# Mutating a nanobody against an Actinomycetes CBS domain protein

The target is a CBS domain-containing protein from Actinomycetes.

Target sequence: MTTCPGRSTGSPATSPLRAPPPTPPTIGRRLRHDVATVGPQEPIARARARMASSGYRVALVITADDVLLGRLRADIFDGDPDSAAAAVDLDRPVAEVMEPGPSTLRPHETTATVRARLQDRGLTYALVTDPDGRLLGTVHRGDL

Starting nanobody: EVQLVESGGGLVQAGGSLRLSCVASGITISSGALAWYRQPPGNERDWVATIVRSSTYYADSVKGRFTVSRDNAKNTLYLQMNSLEPEDTATYYCWDFPNKIWGQGTLVTVSS

A model of the two together, with the target as the first chain:
């Protein structure tokens, strides 16, 4: 066993100085904050504009107090534009068309665990919330 | 186990009022986000209203006519529906965002 000498005064005996093991890195330190957000009563047109500006194909639906309610995917705009059945009424509130209650992670989960989970499920990102359901950000597989 | 049970639906004439209840068991509703949705006959489920803490949000079609509230002591979500129209005819469901569960639904029929 290799012992690390401690800082002891006047003693020939050395005690190993051991730093505590490092805390495993957590996803709470790897959050992005640039995914588009919208309020639940804002029109779908606003969400589309914010997705376009952000470069993400999702918008997160949050309350004024940042409580996460849902997720809107740009897939709703991918229908045939020449079909009346594909036409989305852009004046409707986003809460009417969003995916309600998307799955979330907590910020204290380790990066190793979350990376493995995202890879196993074929996902590129996850949503991270606090205990009150407030959105803290997103964590992306490429950042883990 | 977590359950949501809706009640208070029925037949009512246009212009009338109903109060729906959604009783939760196995969870405490005071800290979570909850919603009412409705499914008109032959149509997809539509959002009606959401309550988060003290904040409420409404679909445009019901704003000013419907009020969502909760009674934390009774662990119950309410939907007060006034000035009902035939277009409000639907099965009404409550939804719990954290646990991702639906209630069984309660039918509201508004006749002209």
């Amino acid at each position: 066993m290799t012992t690390c000498p401690g800082r002891s005064t006047g003693s020939p005996a050395t005690s190993p100085l051991r730093a505590p093991p490092p805390t495993p890195p957590t996803i709470g330190r790897r959050l992005r904050h640039d995914v588009a957000t919208v309020g639940p009563q804002e029109p779908i047109a606003r969400a589309r504009a914010r997705m376009a500006s952000s470069g993400y194909r999702v918008a997160l639906v949050i309350t004024a107090d940042d409580v996460l309610l849902g997720r809107l995917r740009a897939d709703i705009f991918d229908g045939d534009p020449d079909s009346a059945a594909a036409a989305v009424d852009l004046d409707r509130p986003v809460a009417e068309v969003m995916e309600p209650g998307p799955s979330t992670l907590r910020p204290h989960e380790t990066t190793a665990t979350v990376r493995a989970r995202l890879q196993d499920r074929g996902l590129t990102y996850a949503l991270v919330t606090d205990p009150d359901g407030r959105l803290l950000g997103t964590v992306h597989r490429g950042d883990l | 186990e977590v359950q949501l049970v809706e009640s208070g639906g029925g037949l009512v004439q246009a212009g009338g009022s109903l109060r729906l209840s959604c009783v939760a068991s196995g969870i405490t509703i005071s800290s979570g986000a909850l919603a009412w949705y409705r499914q008109p006959p032959g149509n997809e489920r539509d959002w009606v209203a959401t309550i988060v803490r003290s904040s409420t949000y409404y679909a445009d079609s019901v704003k000013g006519r419907f009020t969502v509230s909760r009674d934390n002591a009774k662990n119950t979500l309410y939907l007060q529906m006034n000035s009902l129209e035939p277009e409000d005819t639907a099965t009404y469901y409550c939804w719990d965002f954290p646990n991702k569960i639906w209630g069984q639904g309660t039918l509201v029929t508004v006749s002209s």

All the structures and binding outcomes here are computed, and none has been measured.

## Round 1: R53Q + F97L

With R53Q + F97L in place, the binder is predicted to hold the target more loosely. The mutations remove a positive charge from CDR2 and an aromatic ring from CDR3. Neither version docks convincingly, so contacts cannot explain the difference. The starting design remains the parent.

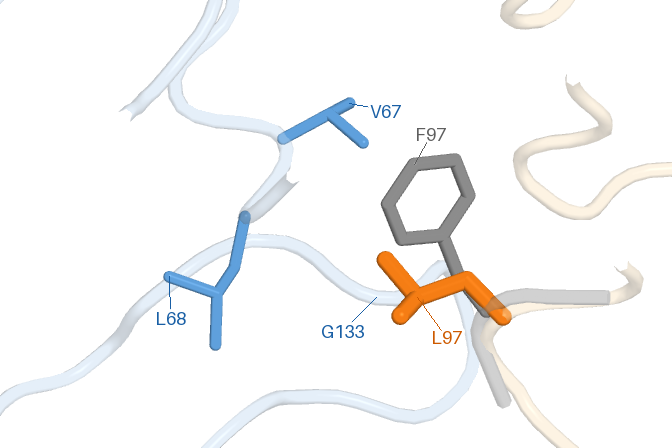
F97L near target V67, L68 and G133, with the old binder laid onto the new pose, the old side chain gray, the new one orange and target residues blue. Throughout, dashed lines are the polar contacts of just the one model drawn; the text counts only contacts that most of the models share.

## Round 2: S55E + F97Y

If you make S55E + F97Y, predicted binding goes up sharply, and the nanobody now settles into a defined pose. In CDR2, E55 hydrogen-bonds to target T63 and rests against A64, despite the nearby negative charge of D65. In CDR3, Y97 lies on a hydrophobic patch formed by target L69, M98 and P100.

Glutamate reaches farther than serine, and tyrosine keeps the ring while adding a polar tip. Either could help, and both go forward in the new parent.

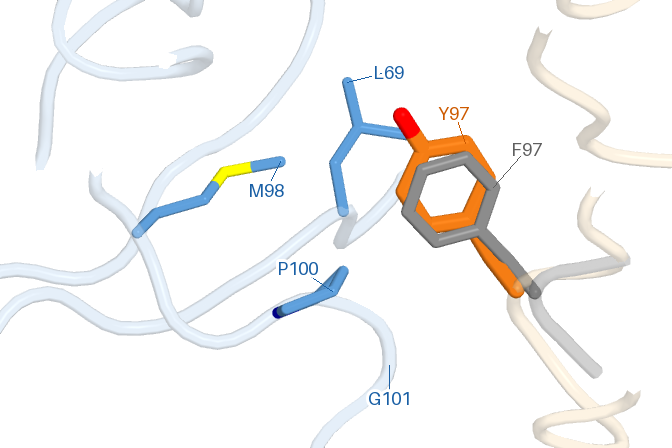
F97Y beside target L69, M98, P100 and G101.

## Round 3: E55F + Y57H

One would expect E55F + Y57H to bind far more weakly than the parent. Phenylalanine cannot make E55's hydrogen bond to target T63. Histidine is smaller than CDR2's Y57, which contacts target P40, Q41 and T63 and hydrogen-bonds to the A64 backbone. Disturbing both footholds may be why no reliable pose emerges.

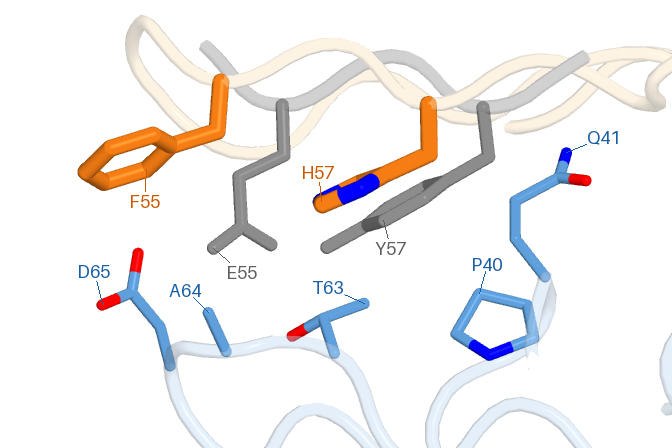
E55F + Y57H with target P40, Q41, T63, A64 and D65.

## Round 4: E55S + K100N

Once E55S + K100N is made, the modelled interaction is badly undermined. Serine loses the glutamate's hold on target T63 and A64, presumably for lack of reach. In CDR3, K100 lies against target G101, whereas asparagine only skims G101 through T104. Binder W95 also shifts from target P100 to G101, and Y97 loses target M98, so both loops may share the blame.

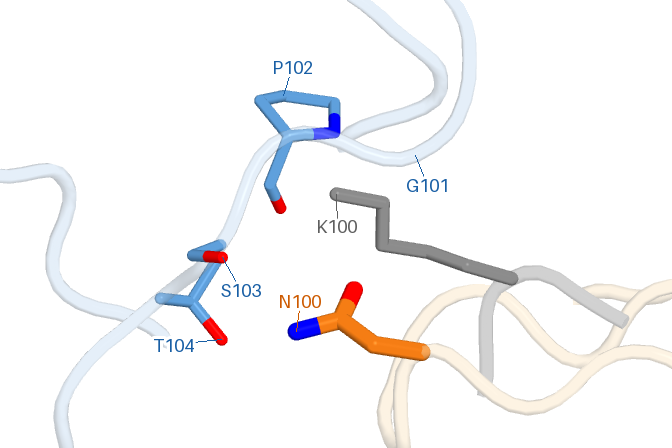
K100N alongside target G101, P102, S103 and T104.

## Round 5: E55M + Y97V

Carrying E55M + Y97V, the binder is predicted to bind much more loosely, and its placement becomes uncertain. Methionine has length but lacks the carboxylate that bonds to target T63. Valine is hydrophobic but probably too short to cover target L69, M98 and P100 as tyrosine does.

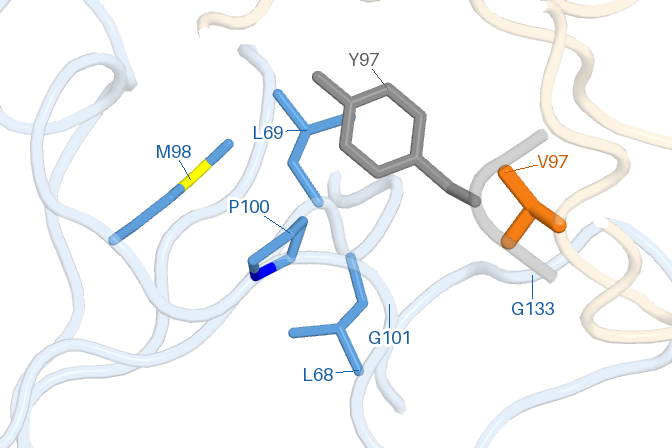
Y97V near target L69, M98 and P100.

## Round 6: Y57F + Y97K

Make Y57F + Y97K, and computed binding drops steeply, leaving no dependable pose. F57 lacks the hydroxyl that likely makes the bond to the target's A64 backbone. K97 brings a charge to the target's nonpolar L69, M98 and P100, where burying it should be costly.

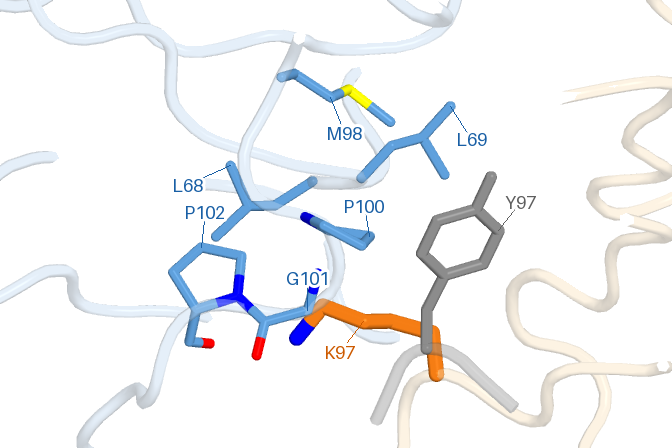
Y97K laid onto the parent's pose, near target L69, M98 and P100.

## Round 7: R53K + E55A

R53K + E55A would be expected to bind more weakly than the parent. In CDR2, R53 sits near target R134 and E55 near target D65, and neither replacement keeps a stable contact. Relieving those like-charge pairs apparently does not pay for losing E55's grip on target T63 and A64. Binder Y57 also loses its backbone bond to target A64, and Y97 leaves target M98, although D60 gains a backbone hydrogen bond with the like-charged target E96.

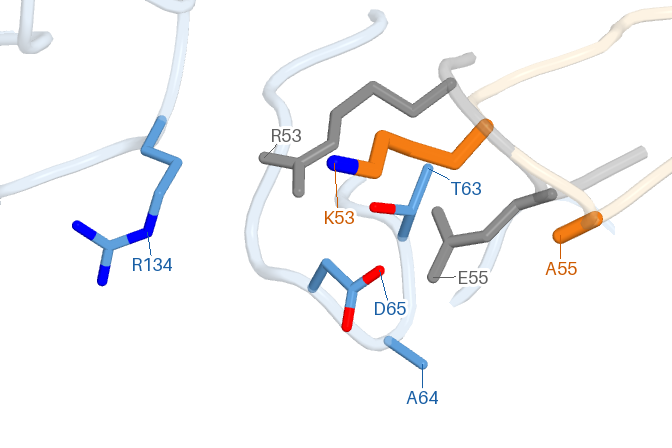
R53K + E55A with target T63, A64, D65 and R134.

## Round 8: G32K + V52A

With G32K + V52A made, the predicted interaction is strengthened. In CDR1, G32 has no lasting contact, while lysine grazes target P131. In CDR2, V52 presses on target T63 and V67, while alanine only brushes T63.

These contacts do not readily explain the gain. A smaller residue 52 might let CDR2 seat more comfortably, or replacing glycine might steady CDR1. This variant becomes the parent.

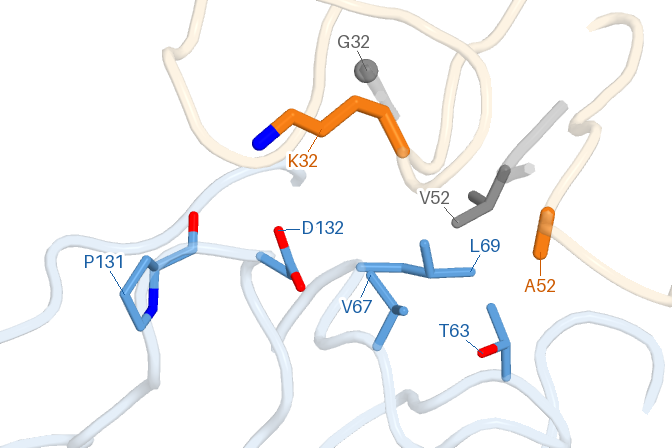
G32K + V52A with target T63, V67 and P131.

## Round 9: S31F + Y57R

With S31F + Y57R, the binder is modelled as binding far more loosely and finds no clear pose. CDR1's S31 lightly touches target D132, an unpromising neighbor for a bulky hydrophobe. Arginine replaces the ring lying against target P40, Q41 and T63 with a flexible, charged chain that may fit poorly there.

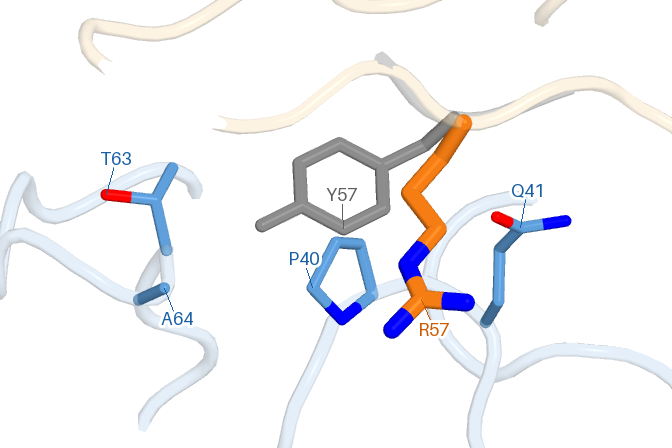
Y57R laid onto the parent's pose, beside target P40, Q41, T63 and A64.

## Round 10: Y97W + K100S

If you introduce Y97W + K100S, predicted binding falls a long way. Tryptophan retains the tyrosine's contacts with target L69, M98 and P100 and adds G101. K100 rests on target G101 and hydrogen-bonds to S103, whereas serine only bonds to the G101 backbone. Binder E55 even gains hydrogen bonds along target T63 to D65.

The contacts hardly account for so large a loss. The bigger ring may be awkward to accommodate, or the lysine's reach may matter.

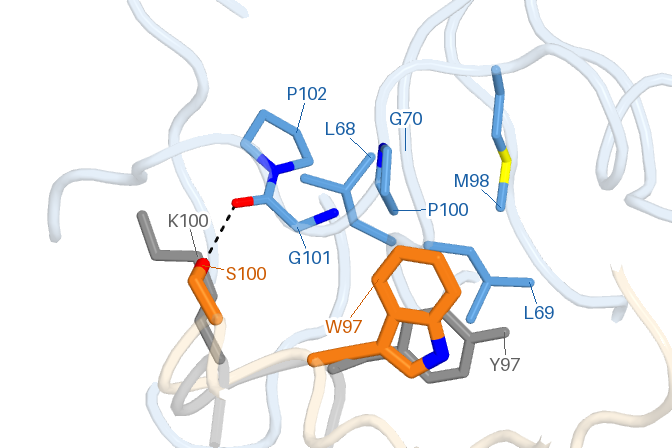
Y97W + K100S with target L69, M98, P100 and G101.

## Round 11: A33V + Y97K

One would expect much weaker binding from A33V + Y97K than from the parent. CDR1's A33 just reaches target V67 and L69, and valine adds bulk there. Lysine again takes the ring away from the target's hydrophobic patch. Both variants carrying Y97K lack a credible pose, which casts suspicion on it, though neither tests it alone.

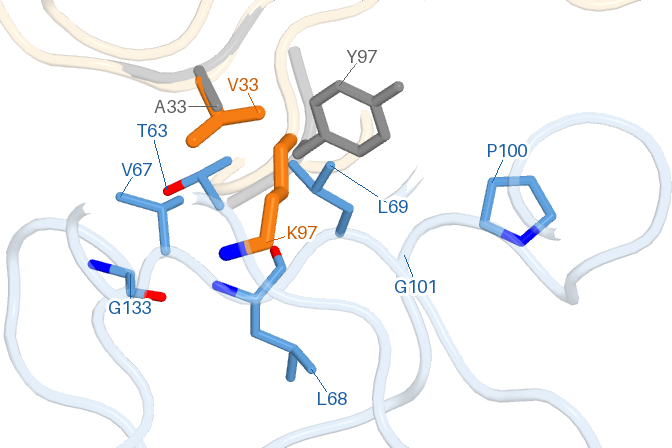
A33V + Y97K laid onto the parent's pose, near target V67, L69 and P100.

## Round 12: S31D + S54N

After S31D + S54N, the computed interaction is preserved at about the parent's level. Binder residue 31 gives up its light touch on target D132, and residue 54 in CDR2 loses its hydrogen bond to target D65. Neither replacement finds a regular partner, suggesting that these serine contacts contribute little. The parent is kept.

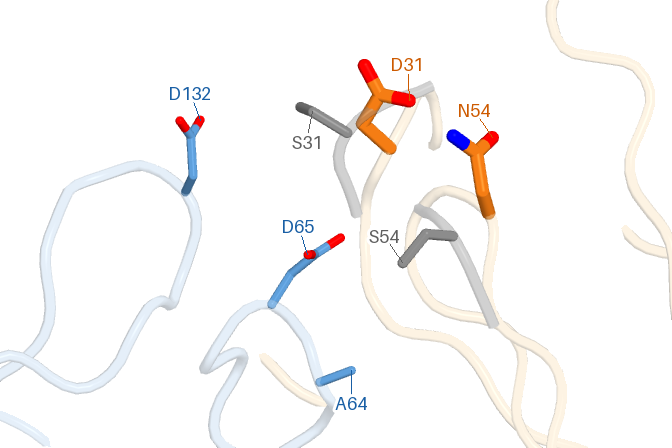
S31D + S54N with target A64, D65 and D132.

## Round 13: A33Y + Y58N

Given A33Y + Y58N, the binder is predicted to hold on far more loosely, with no settled pose. Tyrosine may be too large for the alanine's place beside target V67 and L69. CDR2's Y58 bonds to target Q41 through its own backbone, which asparagine retains, so any harm there is probably indirect.

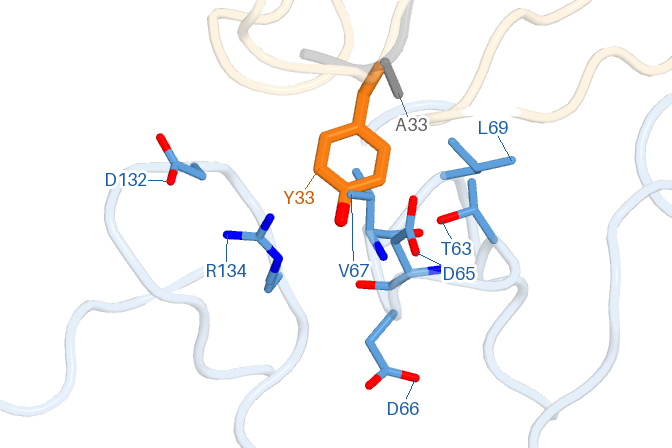
A33Y laid onto the parent's pose, near target T63, V67 and L69.

## Round 14: S31L + A33I

Make S31L + A33I, and modelled binding goes down. Leucine loses the serine's faint contact with target D132, while isoleucine sits more firmly on target V67 than alanine does. In the binder's framework, Y37 gains a hydrogen bond to the target A95 backbone and E44 a salt bridge to target R92, but D46 approaches the like-charged target E96. Binder Y57 and Y58 both lose target Q41, suggesting that the added bulk displaces CDR2.

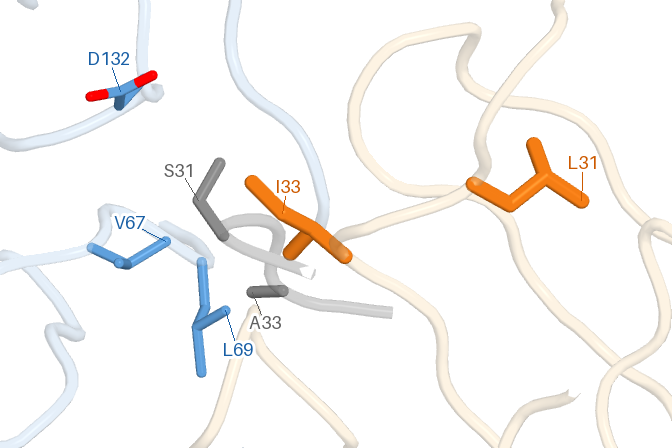
S31L + A33I with target V67, L69 and D132.

## Round 15: Y57N + P98Q

One would expect Y57N + P98Q to bind more tightly than the parent. N57 gives up the tyrosine's contacts with target T63 and A64, but stays against P40 and hydrogen-bonds to Q41. Binder E55 picks up that packing on T63 and the bond to the A64 backbone. In CDR3, where P98 has no persistent contact, glutamine bonds to the target D132 backbone and lies against G133. Elsewhere, binder A59 meets target E96, T50 leaves target L69, and R53 moves away from target R134.

Both new amides find polar partners, which plausibly explains the gain. The pair is carried forward.

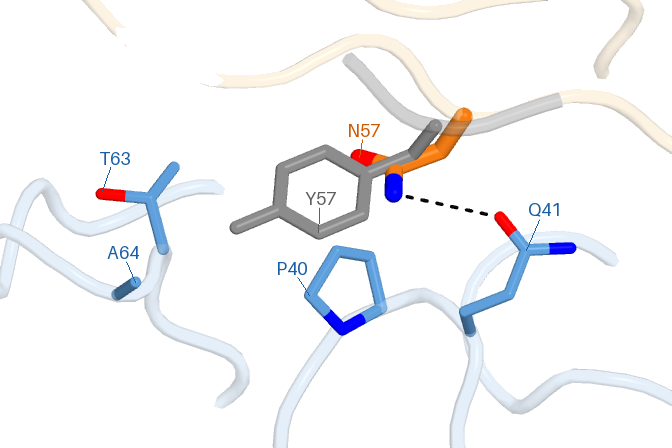
Y57N beside target P40, Q41, T63 and A64.

## Round 16: S54G + Y97R

Once S54G + Y97R is made, the predicted interaction is severely undermined, and the pose is no longer trustworthy. Glycine removes the hydroxyl near target D65 and may loosen CDR2. Since that hydrogen bond looks dispensable in round 12, the likelier culprit is a charged arginine replacing the ring on target L69 and M98.

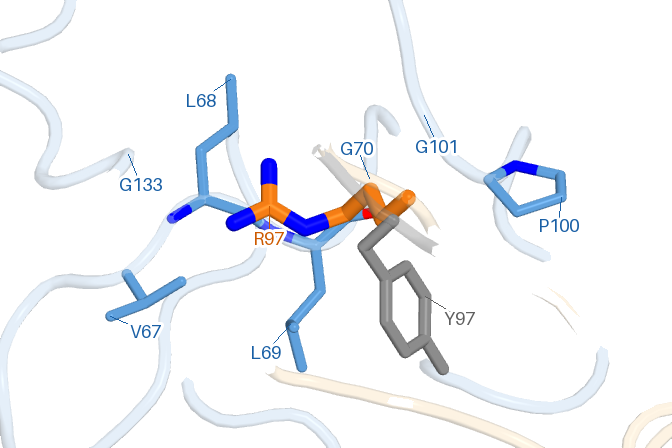
Y97R laid onto the parent's pose, near target L69, P100 and G101.

## Round 17: A52V + R53H

With A52V + R53H, the binder is expected to bind much more loosely. Valine turns the alanine's light touch on target T63 back into packing on T63 and V67. Histidine grazes target D65, as arginine does, and also R134. Binder T50 regains target L69, and K100 bonds to target S103. These added contacts leave the loss unexplained, though it agrees with round 8 in hinting that alanine suits position 52. The parent stands.

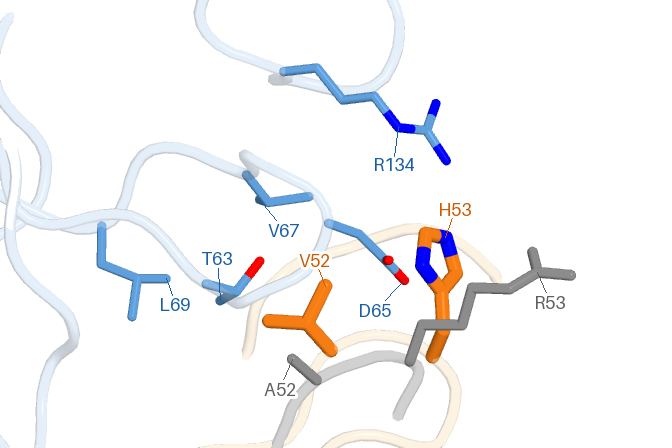
A52V + R53H with target T63, D65, V67 and R134.

## The resulting design: G32K + V52A + S55E + Y57N + F97Y + P98Q

The best design comes from round 15 and includes the mutations of rounds 2 and 8. It has a confidently modelled interface and is predicted to bind far better than the start.

Final sequence: EVQLVESGGGLVQAGGSLRLSCVASGITISSKALAWYRQPPGNERDWVATIARSETNYADSVKGRFTVSRDNAKNTLYLQMNSLEPEDTATYYCWDYQNKIWGQGTLVTVSS

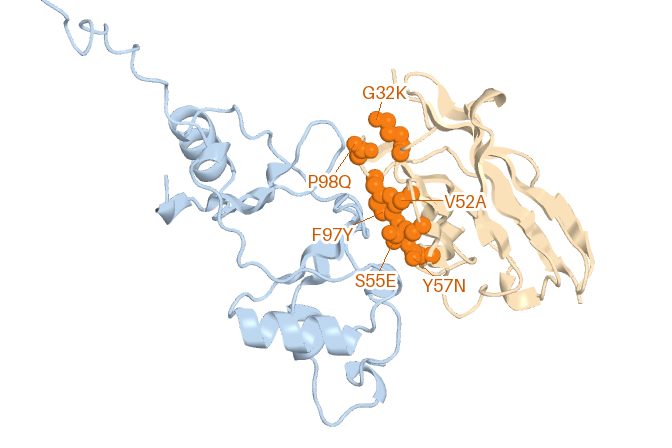
The final complex, with the target pale blue, the binder pale orange and the side chains that differ from the start as orange spheres.

## What this target wants

The predictions favor an interface carried by CDR2 and CDR3, although paired mutations make each individual preference an inference. In CDR2, they favor polar side chains: E55 against target T63 and A64, and N57 against target P40 and Q41. In CDR3, they favor Y97 on target L69 and M98, Q98 reaching the target D132 backbone, and the long K100 along target G101 and P102. Binder Y37 and W95 on target P100, and W47 on target A95 and E96, add aromatic packing that no round probes.

Small alanines are preferred at binder positions 33 and 52, and K32 accompanies a gain, while 31 and 54 tolerate some polar change. The predictions argue against bulk at 33, losing the glutamate at 55, shortening K100, or putting a small or positively charged residue at 97. They also show that extra contacts alone need not mean tighter predicted binding.